User: The target is an ABM domain-containing protein from Microvirga.
Target sequence: MHVIVWEFSVPSEHRLAFEEAYGPEGAWAVLFRTAPGYLGTELLRDEQTIGRYLTVDRWSTPEDFAAFKSASSAAYESLDRQCEGLVKRHRDLRDKATSSFTTAQA
Starting nanobody, numbered sequentially: QVQLQESGGGLVQPGGSLRLSCSASGSISSAIPLGWYRQALGKQRELVANIFRRGLLFYIDSVKGRFTISRDNAKNMVYLQMNSLKPEDTAVYFCNAVFRSEEDPLKFEDYWGQGTQVTVSS

Folding the sequences together gives this model.
């Protein structure tokens, strides 16, 4: 299983739209579900740092995610561009090797 | 199960407008999104627009500013207003509703209409 974790900082005026875009029934999840190997998305809200979120995207393999991005690049780029205005910043936590969370499988 | 039926397609000149309608046989209020897809001859079906339950709208870049998706929950209708049409918009347009599966809440179930042809020709 390949797990992608992203961290976001979201201004208060954009939080409802952000949650609808990035949640497990949101625009990203609906786009990802068209791809072989997509397993699901979780949206985590930080209760101590208001406006901080994590997304957890699960894929069968890293190759399945890469194939999705290649095959769906127009839709992916369009949604990414539409969502740029919702966040102040985002980063891939896997690149930082930082973990402040205890992950549990539901 | 829901049945979806599109209407409003046709032949139009470049720069023209069409309004597509999609009638659902049952409630669409619980659909995760409602959407329009299109498929041009020899190409894969592509997403055009989504409308989500809380009002988030998504458009693929090539139609942004020209197309508008909307819904009427009381009438179980979904619409796509298409303005400033171009020859590259020529395709069969499909209405789509997505629901979370009752058997597996981690999975989605899609419902599709039969499609309506839109032809933009100079």
């Amino acid at each position: 299983m390949h797990v992608i974790v992203w961290e976001f900082s979201v201004p208060s005026e954009h939080r409802l739209a952000f949650e609808e875009a990035y949640g497990p029934e949101g625009a990203w999840a609906v786009l990802f579900r068209t791809a072989p190997g997509y397993l699901g998305t979780e949206l985590l809200r930080d209760e101590q740092t208001i406006g901080r979120y994590l997304t957890v995207d699960r894929w069968s393999t890293p190759e399945d995610f890469a194939a999705f991005k290649s095959a769906s690049s127009a839709a992916y780029e369009s949604l990414d561009r539409q969502c740029e205005g919702l966040v102040k910043r985002h980063r891939d936590l896997r690149d930082k090797a930082t973990s402040s969370f205890t992950t549990a499988q539901a | 199960q829901v049945q979806l039926q599109e209407s409003g397609g046709g032949l139009v000149q470049p720069g023209g407008s069409l309004r597509l309608s999609c009638s659902a046989s049952g409630s669409i209020s619980s659909a995760i999104p409602l959407g329009w897809y299109r498929q041009a001859l020899g190409k894969q079906r592509e997403l055009v627009a989504n409308i989500f339950r809380r009002g988030l709208l998504f458009y693929i870049d090539s139609v942004k500013g020209r197309f508008t998706i909307s819904r009427d929950n009381a009438k179980n209708m979904v619409y796509l207003q298409m303005n400033s049409l171009k020859p590259e918009d020529t395709a069969v347009y499909f209405c789509n509703a997505v629901f979370r599966s009752e058997e597996d809440p981690l999975k989605f179930e899609d419902y599709w209409g039969q499609g309506t042809q839109v032809t933009v020709s100079s």

Expert: Every structure and change in binding described here is predicted, not measured.

User: The first trial is R100W+F108W. In the binder's CDR3, Arg100 forms a salt bridge with target Glu25, and Phe108 rests against target Arg33. A help, a hindrance, or neither?

Expert: A large predicted hindrance, with no reliable bound structure. Losing the charge pair may matter, but this trial cannot separate the mutations. The starting design remains the template.

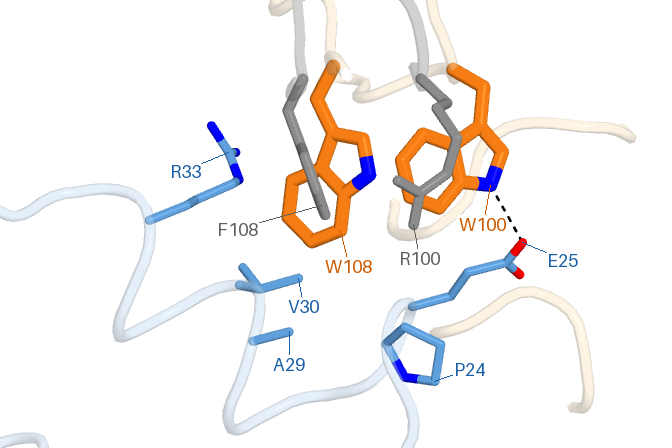
R100W+F108W near target Glu25, Val30 and Arg33, with old side chains gray, new ones orange and target residues blue. Each close-up shows one of several predicted models, with close polar atoms joined by dashes; the text goes by what most predictions agree on, which may be fewer bonds.

User: Should R54N+Y59L be avoided? In CDR2, Arg54 touches target Glu20 and shares a backbone hydrogen bond with it, while Tyr59 grazes target Ser78 and Gln82.

Expert: Yes, predicted binding drops sharply. The placement is too uncertain to show which mutation is responsible.

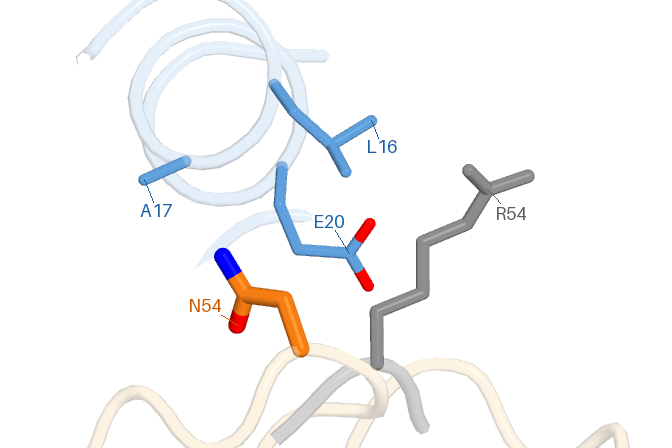
R54N beside target Leu16, Ala17 and Glu20.

User: Binder Arg53 forms a salt bridge with target Glu25, and Gly55 skims target Glu20. Where does R53M+G55I stand against the template?

Expert: Far behind in the predictions, without a dependable binding mode. Methionine cannot pair with an acid, and isoleucine may strain a loop that relies on glycine's flexibility.

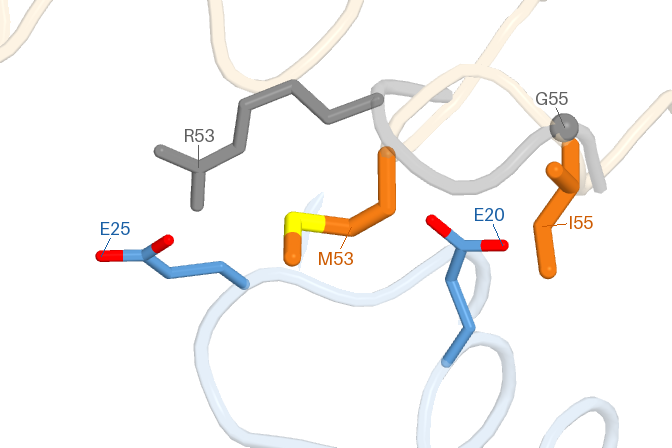
R53M+G55I laid onto the template's pose, near target Glu20 and Glu25.

User: Phe58 lies against target Ser78, Leu79 and Gln82. What is the verdict on F58N?

Expert: A severe hindrance to modelled binding, leaving no trustworthy complex. Small, polar asparagine probably cannot replace the ring's nonpolar contact with this helix.

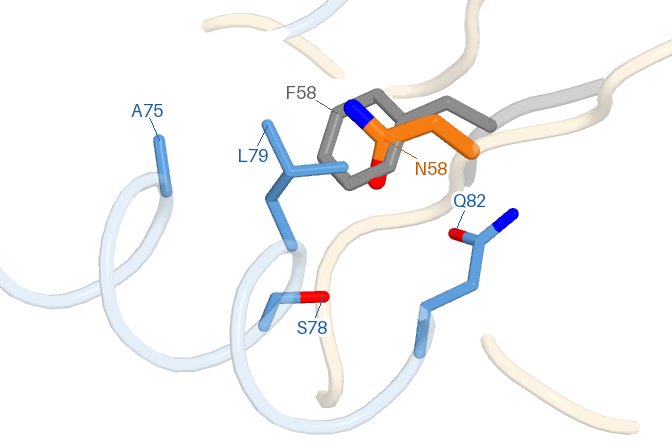
F58N near target Ser78, Leu79 and Gln82.

User: Should F108W alone be avoided? Phe108's partner on the target is Arg33.

Expert: No, it boosts predicted binding and joins the template. Trp108 keeps Arg33 and also reaches target Glu25, Ala29 and Val30, so the broader ring probably buries more surface. Binder Arg53 and Gly55 gain backbone hydrogen bonds to target Glu20. This points to R100W as the problem in the first trial.

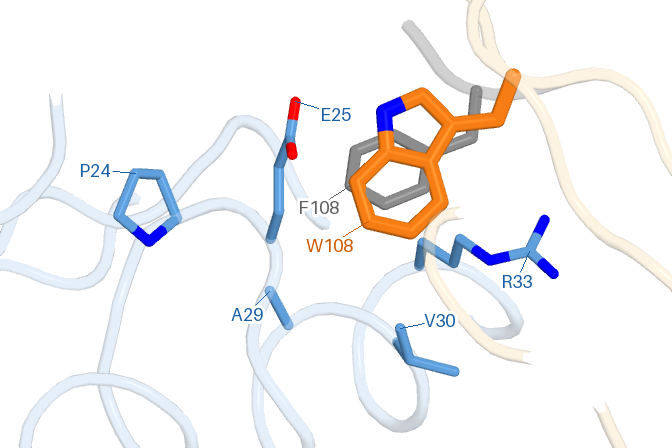
F108W among target Glu25, Ala29, Val30 and Arg33.

User: Where does R54Q+W108E stand? It replaces that tryptophan and the arginine touching target Glu20.

Expert: Far behind the template, by prediction, with no settled placement. Glutamate gives up the broad ring and may be repelled by target Glu25, though R54Q could contribute too.

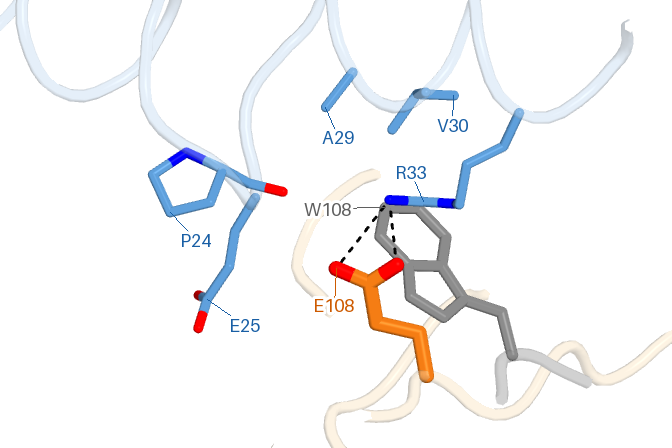
W108E near target Glu25, Val30 and Arg33.

User: R100F replaces the CDR3 arginine paired with target Glu25. Does it help, hinder, or neither?

Expert: It greatly hinders predicted binding, and no convincing complex emerges. The likely loss is the positive charge, which an aromatic ring cannot supply.

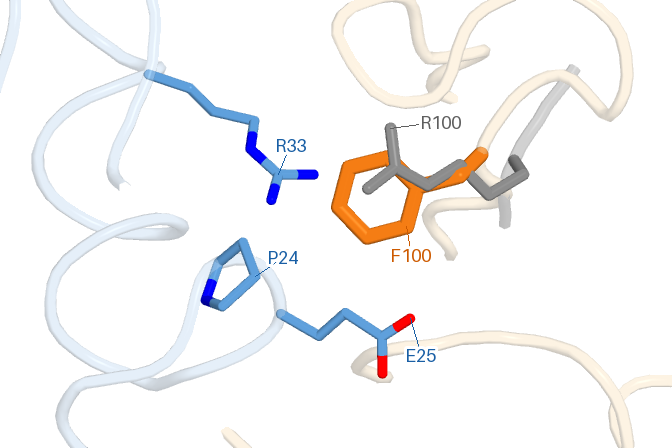
R100F near target Pro24, Glu25 and Arg33.

User: Gly55 and Leu56 both have backbone hydrogen bonds to target Glu20, and Leu56 nestles against Glu20 and Ala21. Should G55S+L56I be avoided?

Expert: Yes, computed binding falls steeply and the orientation is uncertain. Adding a side chain at 55 or branching close to the backbone at 56 could distort the loop.

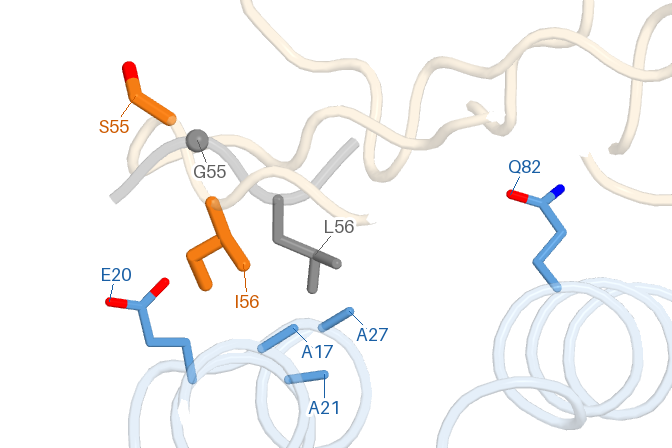
G55S+L56I near target Glu20, Ala21 and Ala27.

User: How does L56W+F58T compare with the template? Leu56 touches target Glu20 and Ala21, and Phe58 covers Ser78, Leu79 and Gln82.

Expert: It is predicted to trail badly. Trp56 adds target Ala17, Gln82 and Leu86, but Thr58 keeps only Gln82. Binder Tyr59 gains a backbone hydrogen bond to Gln82, while Gly55 loses its bond to Glu20. Given F58N, the missing ring is a plausible cause, though tryptophan may also displace the loop.

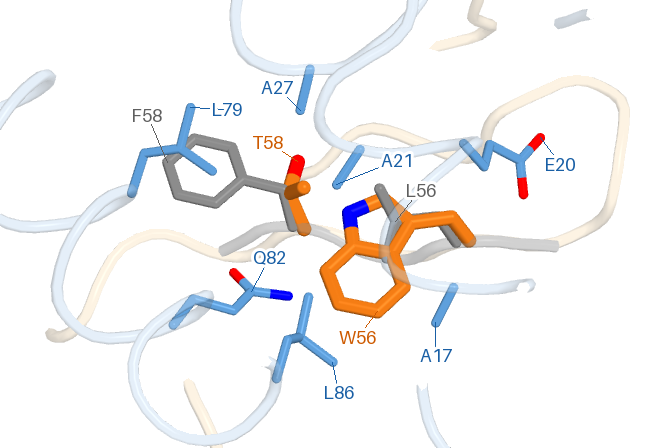
L56W+F58T among target Ala17, Glu20, Leu79, Gln82 and Leu86.

User: Ile32, in CDR1, leans on target Glu25, the salt-bridge partner of Arg100. What is the verdict on I32D+R100H?

Expert: A major predicted hindrance, with no credible bound arrangement. Aspartate puts acid beside acid and histidine is mostly uncharged, so both plausibly suit Glu25 poorly.

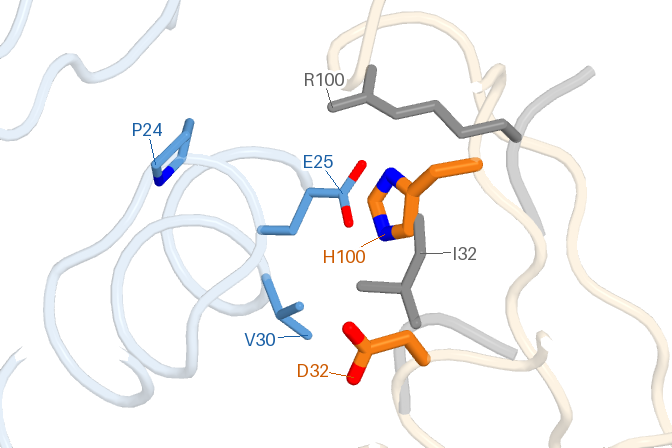
I32D+R100H laid onto the template's pose, near target Pro24, Glu25 and Val30.

User: Should Y59S be avoided? Tyr59 only brushes target Ser78 and Gln82.

Expert: Not necessarily; it is about neutral in the predictions, so the template stays. Serine has the same faint contact, suggesting the ring contributes little.

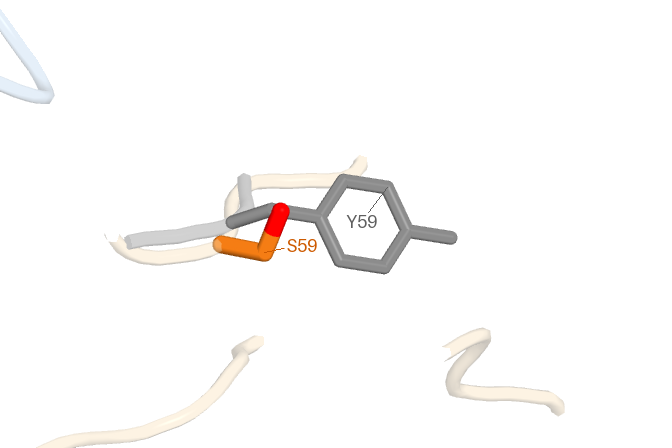
Y59S, with no target residue close enough to draw.

User: Arg53 has a salt bridge to target Glu25 and a backbone hydrogen bond to Glu20. Where does R53L stand?

Expert: Far behind the template in modelled binding. Leu53 keeps the backbone bond, and binder Arg54 picks up target Ala106, but the salt bridge is gone. That charge pair appears important.

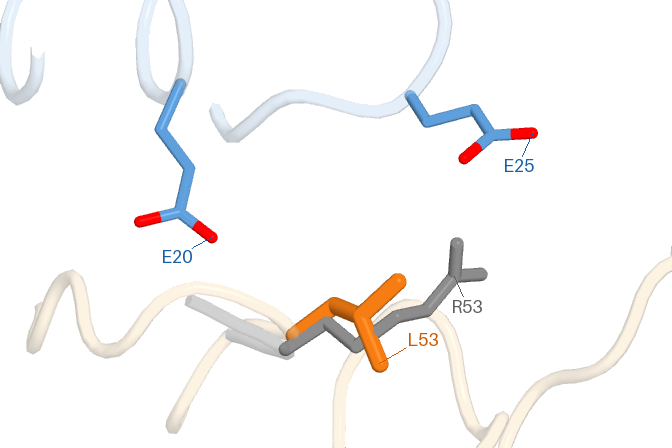
R53L near target Glu20 and Glu25.

User: R53P+R54H replaces both CDR2 arginines, which together engage target Glu20 and Glu25. Help, hindrance, or neither?

Expert: A heavy hindrance to expected binding, and the placement is unreliable. Positive charge is lost beside the acids, and proline lacks a backbone NH to donate. Either could matter.

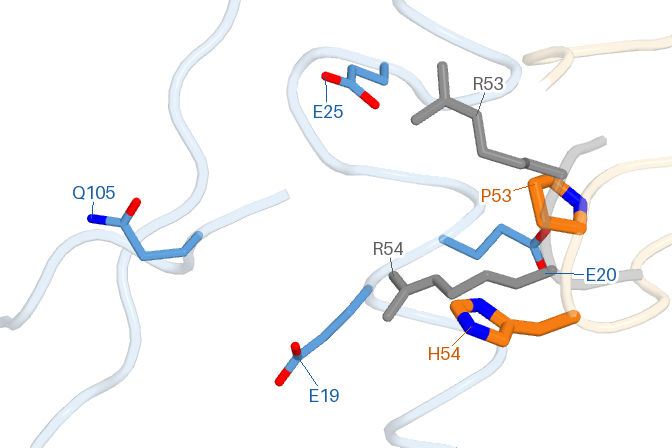
R53P+R54H near target Glu19, Glu20 and Glu25.

User: Should Y59R be avoided, given Tyr59's slight contact with target Ser78 and Gln82?

Expert: Not necessarily; predicted binding is about level, and the template keeps tyrosine. Arginine also only grazes those residues, so this side chain seems to matter little.

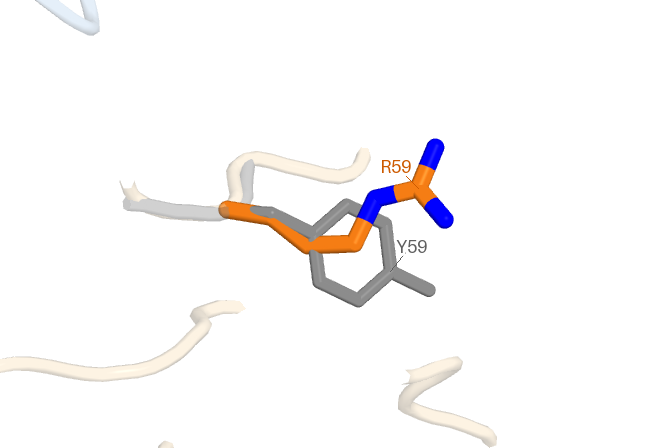
Y59R, with no target residue near enough to show.

User: Arg54 lies against target Glu20, and Leu57 shares a backbone hydrogen bond with target Gln82. Where does R54N+L57F stand?

Expert: Far below the template, as computed. Phe57 keeps its bond and Asn54 still touches Glu20, but binder positions 53, 54 and 55 lose their backbone bonds to that glutamate, and Phe52 loses contact with it. The loop seems to loosen, though neither mutation is isolated.

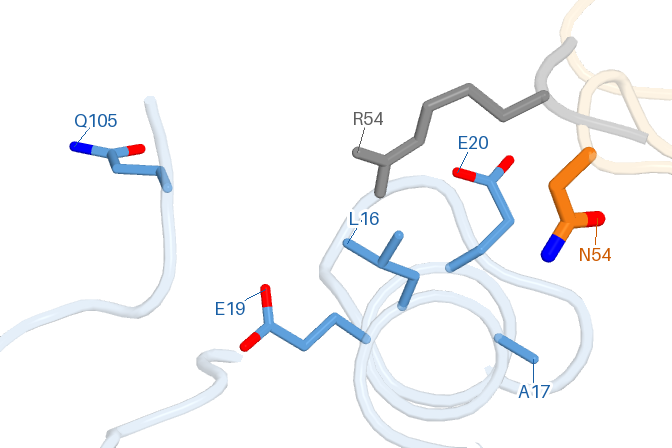
R54N near target Ala17, Glu19 and Glu20.

User: What is the verdict on L57F+W108L? Leu57 has that bond to target Gln82, and Trp108 spans target Glu25, Ala29, Val30 and Arg33.

Expert: A large hindrance in the predictions. Phe57 again keeps the bond, while Leu108 reaches only Arg33. The lost coverage is a likely cause, but L57F may share the blame.

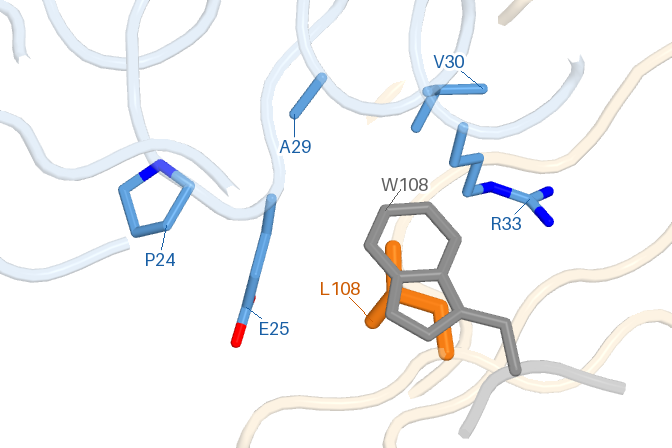
W108L near target Glu25, Ala29, Val30 and Arg33.

User: Should F58W be avoided? Phe58 sits on target Ser78, Leu79 and Gln82.

Expert: Yes, modelled binding drops greatly. Trp58 keeps Leu79 and Gln82 but loses Ser78, and binder Asp61 loses its packing and backbone hydrogen bond with Ser78. The bigger ring probably pushes this stretch away from the helix.

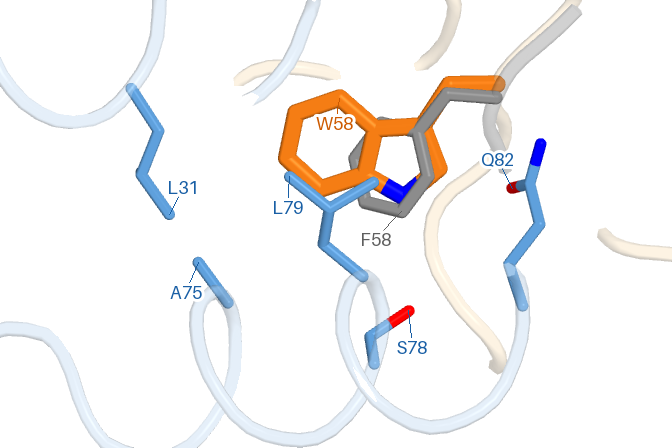
F58W near target Ala75, Ser78, Leu79 and Gln82.

User: Asn50 just reaches target Val30, while Leu56 touches target Glu20 and Ala21. Where does N50Q+L56F stand?

Expert: Ahead in predicted binding, and it becomes the template. Phe56 keeps those contacts and the backbone bond to Glu20, adding target Ala27 and Leu79. Gln50 still hardly touches Val30. The ring filling a nonpolar space is the likelier explanation, though neither mutation is tested alone.

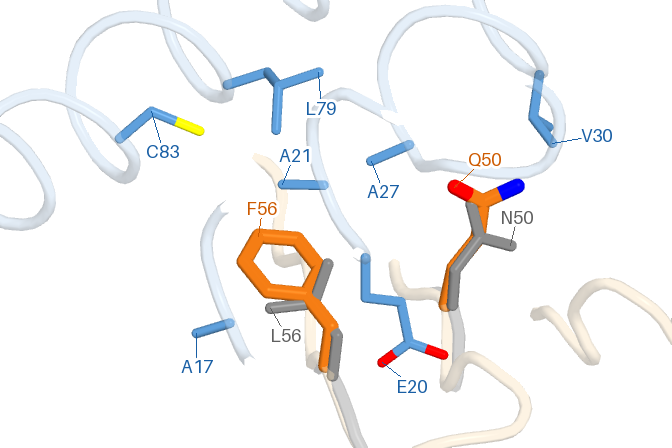
N50Q+L56F among target Ala21, Ala27, Val30 and Leu79.

User: Phe52 rests on target Glu20, Gly26, Ala27 and Val30. Is F52L a help, a hindrance, or neither?

Expert: A predicted hindrance, milder than the other losses. Leu52 no longer reaches Val30, and binder Ile60 loses target Ala75. Leucine seems too small to span the patch.

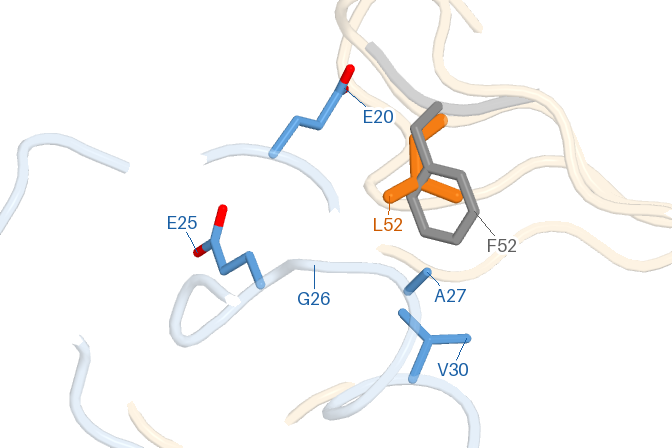
F52L near target Glu20, Gly26, Ala27 and Val30.

User: Which design is best overall, and what does this target want?

Expert: The best carries N50Q+L56F+F108W. It has a confidently modelled interface and is predicted to bind far better than the start.
Final sequence: QVQLQESGGGLVQPGGSLRLSCSASGSISSAIPLGWYRQALGKQRELVAQIFRRGFLFYIDSVKGRFTISRDNAKNMVYLQMNSLKPEDTAVYFCNAVFRSEEDPLKWEDYWGQGTQVTVSS

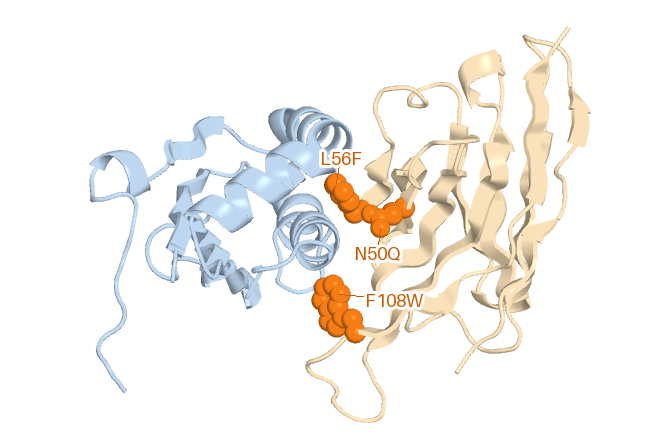
The final complex, with the target pale blue, the binder pale orange and the side chains that differ from the start as orange spheres.

The predictions favor positive charge around target Glu25, supplied by binder Arg53 and Arg100. They also favor a CDR2 backbone that hydrogen-bonds to target Glu20 through positions 53 to 56. Arg54 and Gly55 are best kept, although they are only ever changed alongside other residues.

The nonpolar surfaces call for aromatic rings of the right size: Phe52 over target Gly26, Ala27 and Val30, probably Phe56 between Ala21, Ala27 and Leu79, Phe58 on Ser78 and Leu79, and Trp108 across Ala29, Val30 and Arg33. Binder Asp61 and Asp110 form salt bridges with target Arg81 and Arg33, respectively, but their importance is untested. Position 59 tolerates serine or arginine.

The predictions argue against removing either arginine at Glu25, placing acids near it, shrinking the rings, or enlarging Phe58 to tryptophan.